How does a protein grip a helical surface where hydrocarbon and charge lie side by side? The site considered here, on a nucleoside 2-deoxyribosyltransferase from Gammaproteobacteria, mixed aliphatic and aromatic side chains with lysines, arginines and glutamate. Any partner covering it had to balance the gain from burying nonpolar surface against the cost of stripping water from charged groups.

The target sequence: MKRIYLAGPEVFLSDAVSIGDQKKKICEAYGFEGIFPLDNILELNEPSPQQNGLKIGRANEELIESCDIVIANMTPFRGASCDVGTAYEMGFGKALGKTVLAYSNNSDLFLKRNLDQLPNAKQVDEQTYVDGIGMTLENFGLIDNLMLDNAVSGPIELENVGVFYDQTDVYRNLRAFIRCLEQLKNDAKAA

The starting binder, a nanobody: EVQLVESGGGVVQPGGSLRLSCAASGSIDPDSIFAWYRQAPGKQRELVALITPGGNTDSADSVKGRFTISRVNAKDTVYLQMNSLRPEDTALYYCYMLRLGETSAEDYWGQGTLVTVSS

Computed backbone of the complex, before any changes:
Amino acid sequence: MKRIYLAGPEVFLSDAVSIGDQKKKICEAYGFEGIFPLDNILELNEPSPQQNGLKIGRANEELIESCDIVIANMTPFRGASCDVGTAYEMGFGKALGKTVLAYSNNSDLFLKRNLDQLPNAKQVDEQTYVDGIGMTLENFGLIDNLMLDNAVSGPIELENVGVFYDQTDVYRNLRAFIRCLEQLKNDAKAA
Amino acid sequence: EVQLVESGGGVVQPGGSLRLSCAASGSIDPDSIFAWYRQAPGKQRELVALITPGGNTDSADSVKGRFTISRVNAKDTVYLQMNSLRPEDTALYYCYMLRLGETSAEDYWGQGTLVTVSS
Repeated sequence: MKRIYLAGPEVFLSDAVSIGDQKKKICEAYGFEGIFPLDNILELNEPSPQQNGLKIGRANEELIESCDIVIANMTPFRGASCDVGTAYEMGFGKALGKTVLAYSNNSDLFLKRNLDQLPNAKQVDEQTYVDGIGMTLENFGLIDNLMLDNAVSGPIELENVGVFYDQTDVYRNLRAFIRCLEQLKNDAKAA
Repeated sequence: EVQLVESGGGVVQPGGSLRLSCAASGSIDPDSIFAWYRQAPGKQRELVALITPGGNTDSADSVKGRFTISRVNAKDTVYLQMNSLRPEDTALYYCYMLRLGETSAEDYWGQGTLVTVSS
């Protein structure tokens, strides 16, 4: 049974364990073993909080090494881009030769999300935008930073999830995640 | 509200065939995943075969080439065709459905249908 590391900002949700359990249940229904980072039983009793944080980081790297696949929730988190921890995990998995798939519950292109976050951004020619301090914005028609889009082995699966009852609902929608699992099944049939 | 009702279990000789049926009633989401699981006495429940919303199918290595899952969309009925049955296939077979909601996924289980392969 292939093992999937489940990367994403849902680890920061108040109900993170519940969301992790749902993702693992879906993985099992597809015939995979889902690995959610919070499942790792670690004793966080180091002399400092900094050392505890690094212990978690090393443990997560070991989990990725033990998996065959990384599926990343690239839904923008605390800004216009993917959670930076998730972005690191995508790059780490790619460098190890793992299959990296990704989804986002925000279907806007990276440029639009940056423009929405940067009220002083302006267009300086047909192809070029800059922020309020004159630094250029990426404009390649990609979903996120070009390094992240490049790390993904197939199409990034997209949903346009609105706010239902809670602004955190965007991190809980599973339809694009399920399409990542369909993509894995389709690729196996084609091989 | 979803209910899953299995049928088609019974006693069969080694080398025989059975066809299990699972009728799903209620509100069925097009993105539902269906599967068959089995549990032999003293063993853990194991996945036997699955069918995804995208039409992909897969089966456990122990039944590959012998068991085929299929779905009839108009009836929300899932079948398990079991050929070349062996004594080790003796188990309680469960229909399973994963129904996708907006912010959650819900699993549903049937009551099970017994398959006994013996001379």

Nothing was measured at the bench: all structures and binding effects were computed. Residues are numbered sequentially along each chain, rather than by an antibody convention. Each trial modified the best design so far, the incumbent, and was compared with it.

## Trial 1: Position 56

With N56I, in CDR2, computed binding went up by a large margin. Asn56 had hydrogen-bonded to the target's Glu182 and Asn186 while resting against Lys185. Isoleucine gave up those bonds and packed against Lys185, Asn186 and Lys189. A lysine carries a long hydrocarbon stem beneath its charge, and those stems plausibly made a good seat for a branched, nonpolar side chain.

Elsewhere, the binder's Leu100 gained contact with the target's Ile26, and its Glu102 with Leu174 and Arg175. Its Asp29 and Asp31 lost their salt bridges to Arg175, evidently an affordable loss. This design became the incumbent.

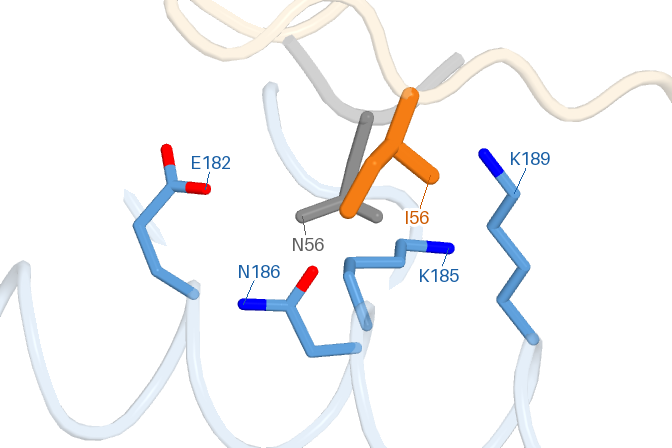
N56I is shown with the old side chain in gray, the new one in orange, and the target's Glu182, Lys185, Asn186 and Lys189 in blue. Throughout, dashed lines are the polar contacts of just the one model drawn; the text follows the consensus of the predictions, so the two can differ.

## Trial 2: Position 98

L98S, in CDR3, was expected to reduce affinity sharply. Leu98 had lain across the target's Lys25, Ile26 and Ala29, and with serine there the binder had no reliable placement. A short, polar side chain presumably could not cover that largely hydrocarbon patch. Leucine stayed.

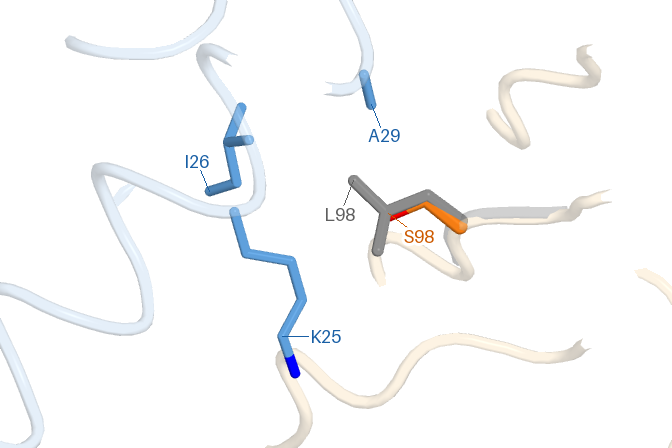
L98S is overlaid on the earlier pose, beside the target's Lys25, Ile26 and Ala29.

## Trial 3: Position 52

The CDR2 replacement T52F was far inferior by the score. Thr52 had nestled against the target's Tyr30, whereas the phenylalanine variant yielded no trustworthy complex. Two aromatic rings can pair well, but they need room, and this spot may have been fitted closely to threonine. The incumbent stood.

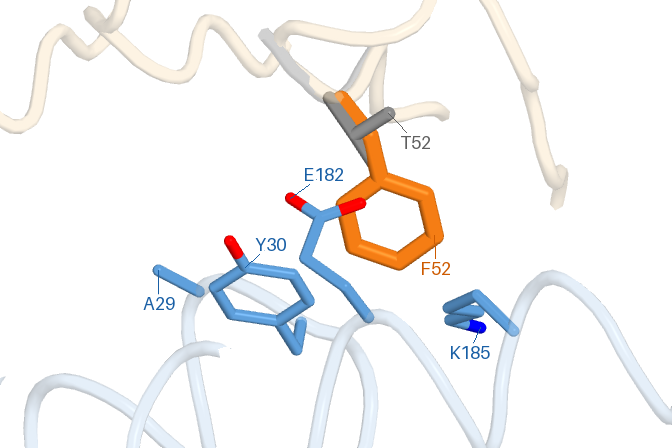
T52F is superimposed on the earlier pose, near the target's Ala29, Tyr30, Glu182 and Lys185.

## Trial 4: Position 107

For D107Y, in CDR3, computed binding went down steeply. Asp107 had touched the target's Lys25 and formed a salt bridge with it. Tyrosine removed the negative charge and added a bulky ring, and no dependable pose emerged. Either change could have been responsible, and the replacement was dropped.

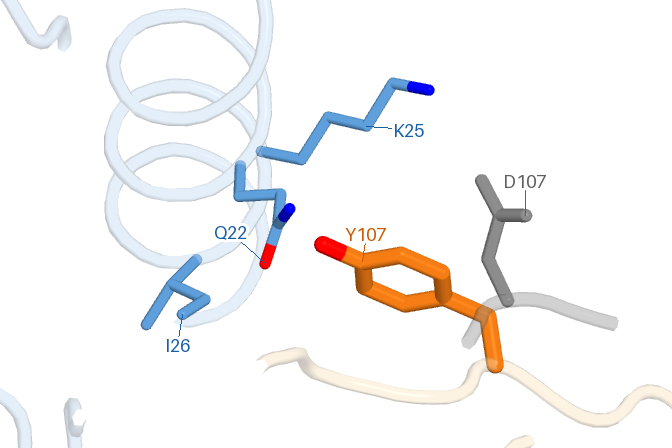
D107Y appears with the target's Gln22, Lys25 and Ile26.

## Trial 5: Positions 52, 98 and 104

T52G/L98K/S104A was expected to reduce affinity greatly. The binding arrangement became uncertain, so there were no new contacts to interpret. Glycine removed the side chain that had met the target's Tyr30, and lysine put a positive charge where Leu98 had packed beside the target's Lys25. The binder's Ser104 had only grazed Gln22 and Leu174. The first two replacements looked the likelier culprits, although the trial could not separate them, and none was kept.

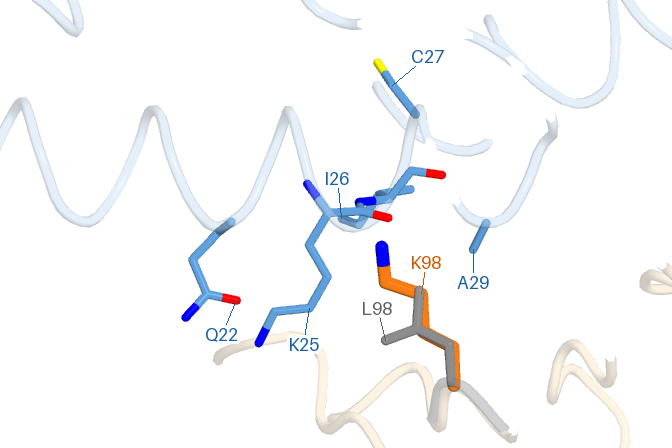
L98K is laid onto the earlier pose, among the target's Gln22, Lys25, Ile26, Cys27 and Ala29.

## Trial 6: Positions 56, 101 and 105

By the score, I56H/G101L/A105L was inferior. His56 hydrogen-bonded to the target's Asn186 and packed there and on Lys185, but lacked isoleucine's contact with Lys189. In CDR3, Leu101 remained peripheral, like the glycine before it. Leu105 leaned on the target's Gln22 and Ile26 without the backbone hydrogen bond that alanine had made to Gln22.

The binder also shifted. Its Asp29 and Asp31 recovered their salt bridges to Arg175, while Leu50 lost the target's Tyr30, Asp58 lost Lys185, and Leu98 lost Ile26. The regained ion pairs apparently did not make up for these losses, and the incumbent remained.

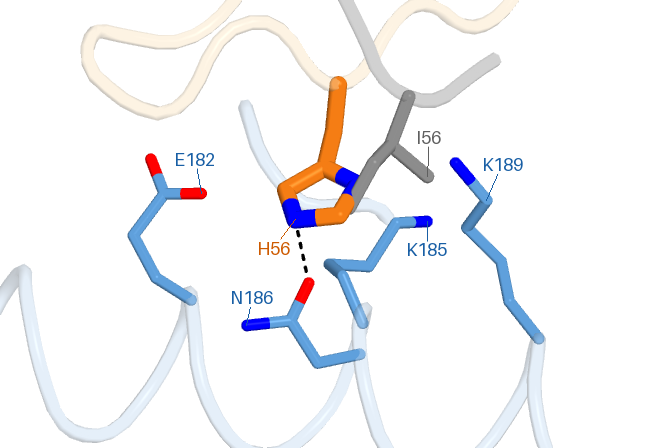
I56H is seen against the target's Glu182, Lys185, Asn186 and Lys189.

## Trial 7: Position 96

Y96F, in CDR3, sent computed binding a long way down. Tyr96 had only brushed the target's Lys25 and Ala29. Phenylalanine settled onto Ala29, but the binder's Ile33 lost that residue, and Leu98 lost both Ala29 and Lys25. New contacts from the binder's Thr52 to Glu182 and from its Glu102 to Asn173 did not rescue the design. The tyrosine hydroxyl may have helped position neighbouring side chains, though the contacts did not establish how. Tyrosine was retained.

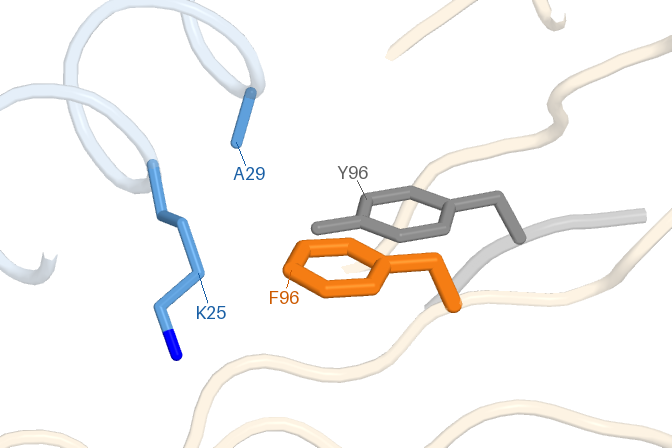
Y96F is drawn with the target's Lys25 and Ala29.

## Trial 8: Position 30

P30R, in CDR1, was expected to enhance affinity. Neither proline nor arginine made a lasting contact with the target. Elsewhere, the binder's Gly54 backbone gained a hydrogen bond to Glu182 and its Glu102 gained one to Asn173, while its Asp107 lost the salt bridge to Lys25. Removing proline's ring may have let the loop settle differently, but no direct interaction explained the gain. Arg30 joined Ile56 in the new incumbent.

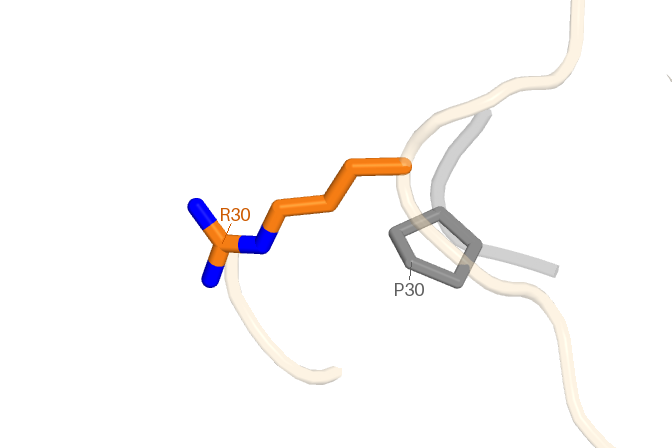
P30R is shown with no target residue near enough to draw.

## Trial 9: Positions 53, 54 and 56

Computed binding went down heavily with the CDR2 set P53I/G54L/I56S. Pro53 had scarcely reached the target, and Ile53 now made a backbone hydrogen bond to the target's Glu182. Leu54 packed on that glutamate but lost glycine's bond to it. Ser56 kept only faint contacts where isoleucine had covered Glu182, Lys185 and Asn186. That lost packing was a plausible cause, consistent with the first trial, although replacing a proline and a glycine could also have strained the loop. The set was discarded.

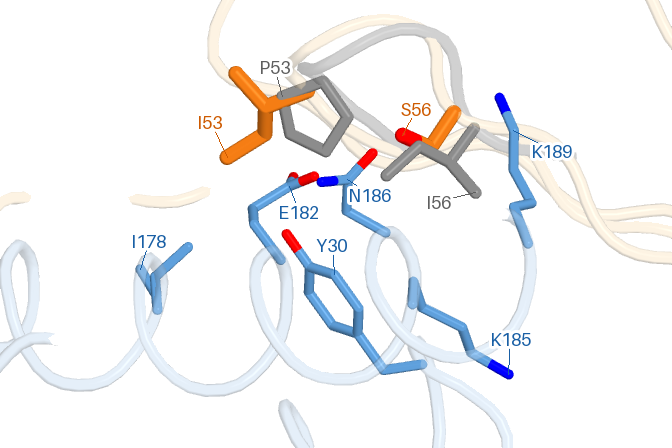
I56S and P53I appear near the target's Tyr30, Ile178, Glu182, Lys185, Asn186 and Lys189.

## Trial 10: Positions 33, 57 and 98

I33N/T57A/L98Y proved far inferior by the score, and the model could not place it with confidence. Ile33, in CDR1, had covered the target's Ala29 and Tyr30, adjoining the patch under Leu98, while Thr57 had hardly met Lys189. A polar amide and a large phenol thus replaced two aliphatic side chains on one nonpolar surface. That mismatch was a reasonable suspect, though blame could not be divided. Nothing was carried forward.

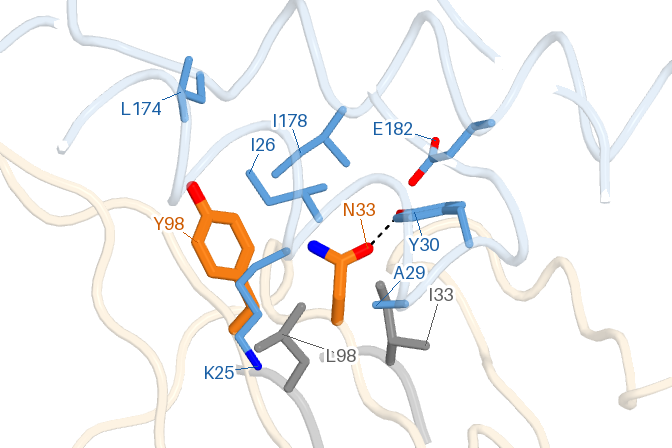
L98Y and I33N are shown with target residues including Lys25, Ile26, Ala29 and Tyr30.

## Trial 11: Positions 53, 96 and 103

A large reduction in affinity was expected from P53Y/Y96F/T103I. Unlike proline, Tyr53 packed on the target's Glu182 and bonded to it through the backbone. Ile103 rested on Arg172 as threonine had, Phe96 just skimmed Ala29, and the binder's Asp107 regained its salt bridge to Lys25. These contacts did not explain the decline. Y96F had already fared badly alone and may have done so again. The incumbent was unchanged.

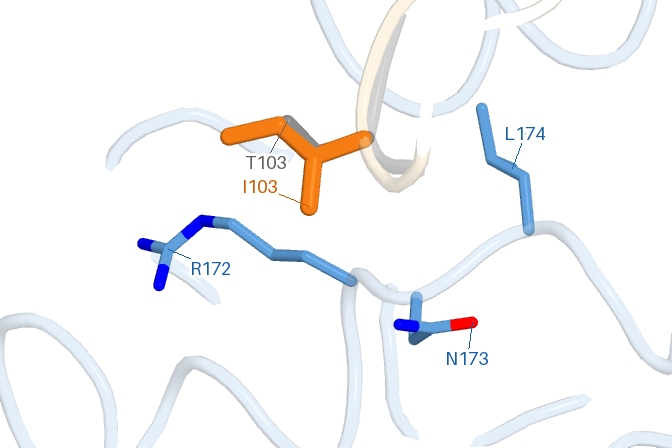
T103I is pictured beside the target's Arg172, Asn173 and Leu174.

## Trial 12: Positions 33, 58 and 100

With I33T/D58Y/L100G, computed binding went far down. The binder adopted a different pose, in which Thr33 hydrogen-bonded to the target's Tyr30 and Glu182 but no longer covered Ala29. Asp58 had paired with Lys185, whereas Tyr58 lay on Lys25 and Ile26. Leu100 had packed against Ile26 and Ile178, while Gly100 only glanced off Glu182 and Asn186. Altering three anchors together probably removed the support for the original orientation, and the variant was set aside.

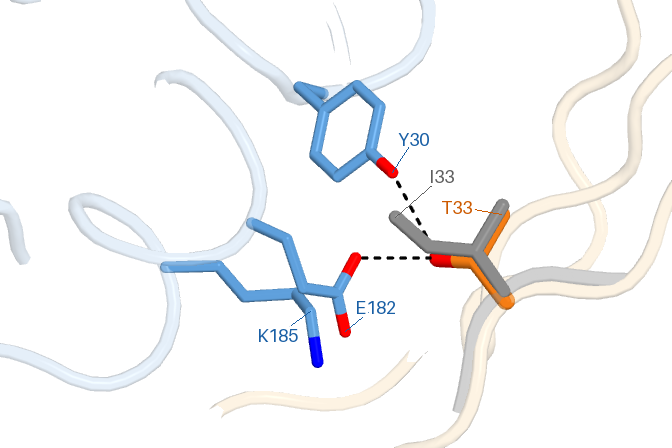
I33T is shown with the old binder laid onto the new pose, near the target's Tyr30, Glu182 and Lys185.

## Trial 13: Positions 33, 34 and 107

I33V/F34R/D107E was superior by the score. Val33, smaller than isoleucine but still branched and nonpolar, preserved the packing on the target's Ala29 and Tyr30. Position 34, also in CDR1, had no persistent target contact as either phenylalanine or arginine. Glu107 packed against the target's Lys25, which aspartate had by then been only brushing. Its extra methylene may have supplied the reach, but no single replacement could be credited. All three entered the incumbent.

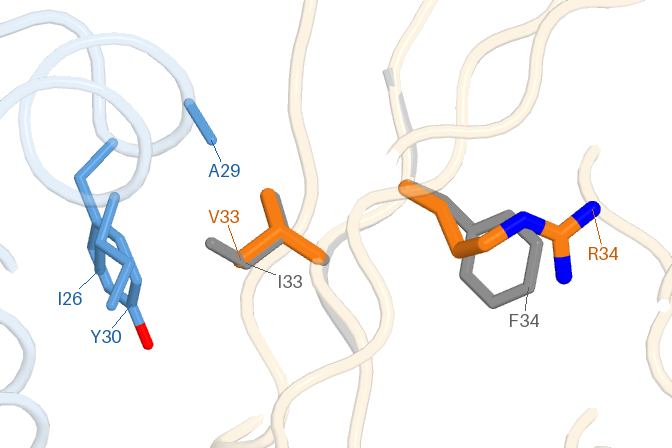
I33V and F34R are drawn with the target's Ile26, Ala29 and Tyr30.

## Trial 14: Position 101

G101Y left computed binding about level. Gly101 had lightly touched the target's Leu174, and tyrosine found no stable partner. The binder's Thr52 and Tyr96 picked up packing on Glu182 and Ala29, respectively, to no clear benefit. Position 101 seemed to have room for a ring but little use for one, so glycine stayed.

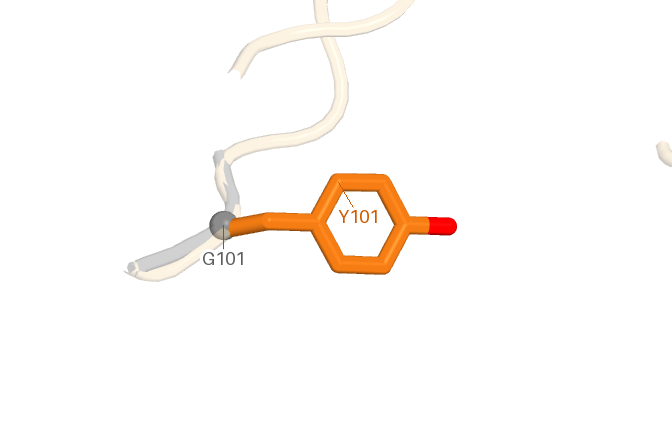
G101Y is shown without target residues, none being close enough to draw.

## Trial 15: Positions 50, 56 and 98

L50I/I56L/L98K was expected to reduce affinity severely, and it produced no credible pose. Two replacements swapped isomers in CDR2, where Leu50 had met the target's Tyr30 and Ile56 had met Lys185, Asn186 and Lys189. The third again put a charge on the patch formed by the target's Lys25, Ile26 and Ala29. Every variant lacking Leu98 had lost its pose, which made the lysine the leading suspect without clearing the other two. The incumbent held.

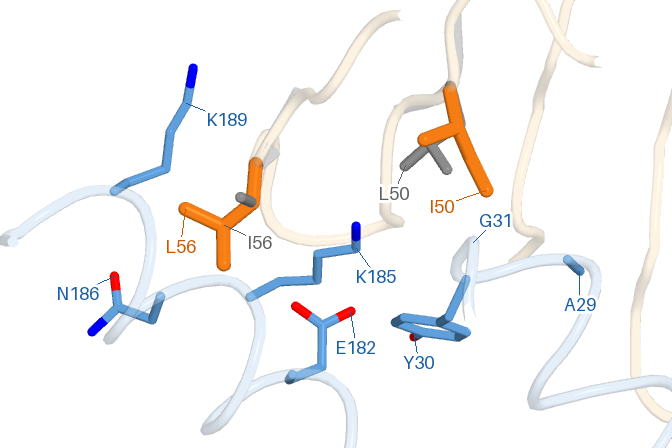
I56L and L50I are overlaid on the earlier pose, with target residues including Tyr30, Lys185, Asn186 and Lys189.

## Trial 16: Position 100

L100D, in CDR3, drove computed binding down sharply. Leu100 had bridged the target's Ile26 and Ile178, and the aspartate variant could not be positioned reliably. A short carboxylate would cover little of those isoleucines and would be costly to bury beside them. Leucine was kept.

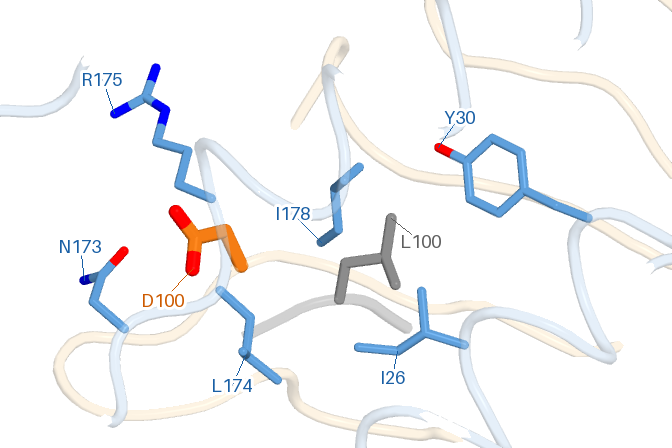
L100D appears among the target's Ile26, Tyr30, Asn173, Leu174, Arg175 and Ile178.

## The design and its target

The best design came from trial 13 and carried P30R/I33V/F34R/N56I/D107E. It was far superior to the start by the score, with a confidently modelled interface.

Its sequence: EVQLVESGGGVVQPGGSLRLSCAASGSIDRDSVRAWYRQAPGKQRELVALITPGGITDSADSVKGRFTISRVNAKDTVYLQMNSLRPEDTALYYCYMLRLGETSAEEYWGQGTLVTVSS

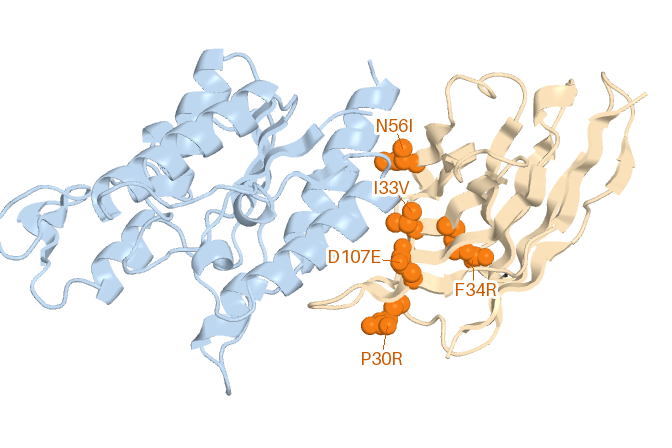
The whole final complex shows the target in pale blue, the binder in pale orange, and side chains that differ from the start as orange spheres.

The predictions favored aliphatic cover for the target's nonpolar surface: Leu98 over Lys25, Ile26 and Ala29, Leu100 between Ile26 and Ile178, and valine or isoleucine at binder position 33 against Ala29 and Tyr30. The binder's Leu50 and compact Thr52 completed the packing on Tyr30. Ile56, lying along the target's Lys185, Asn186 and Lys189, gave the largest predicted gain.

Around that packing, the favored design placed acids near the target's basic residues: Asp58 at Lys185, Glu102 at Arg175, and Glu107 at Lys25. Hydrogen bonds ran from the binder's Thr52 and Gly54 to Glu182, and from its Glu102 to Asn173 and Leu174. Arginine at binder position 30 helped without a steady target contact.

The predictions argued against small polar or charged side chains at binder positions 98 and 100, aromatic rings at 52 and 107, and removal of the Tyr96 hydroxyl. They also warned against giving up well-fitted packing for additional hydrogen bonds or salt bridges.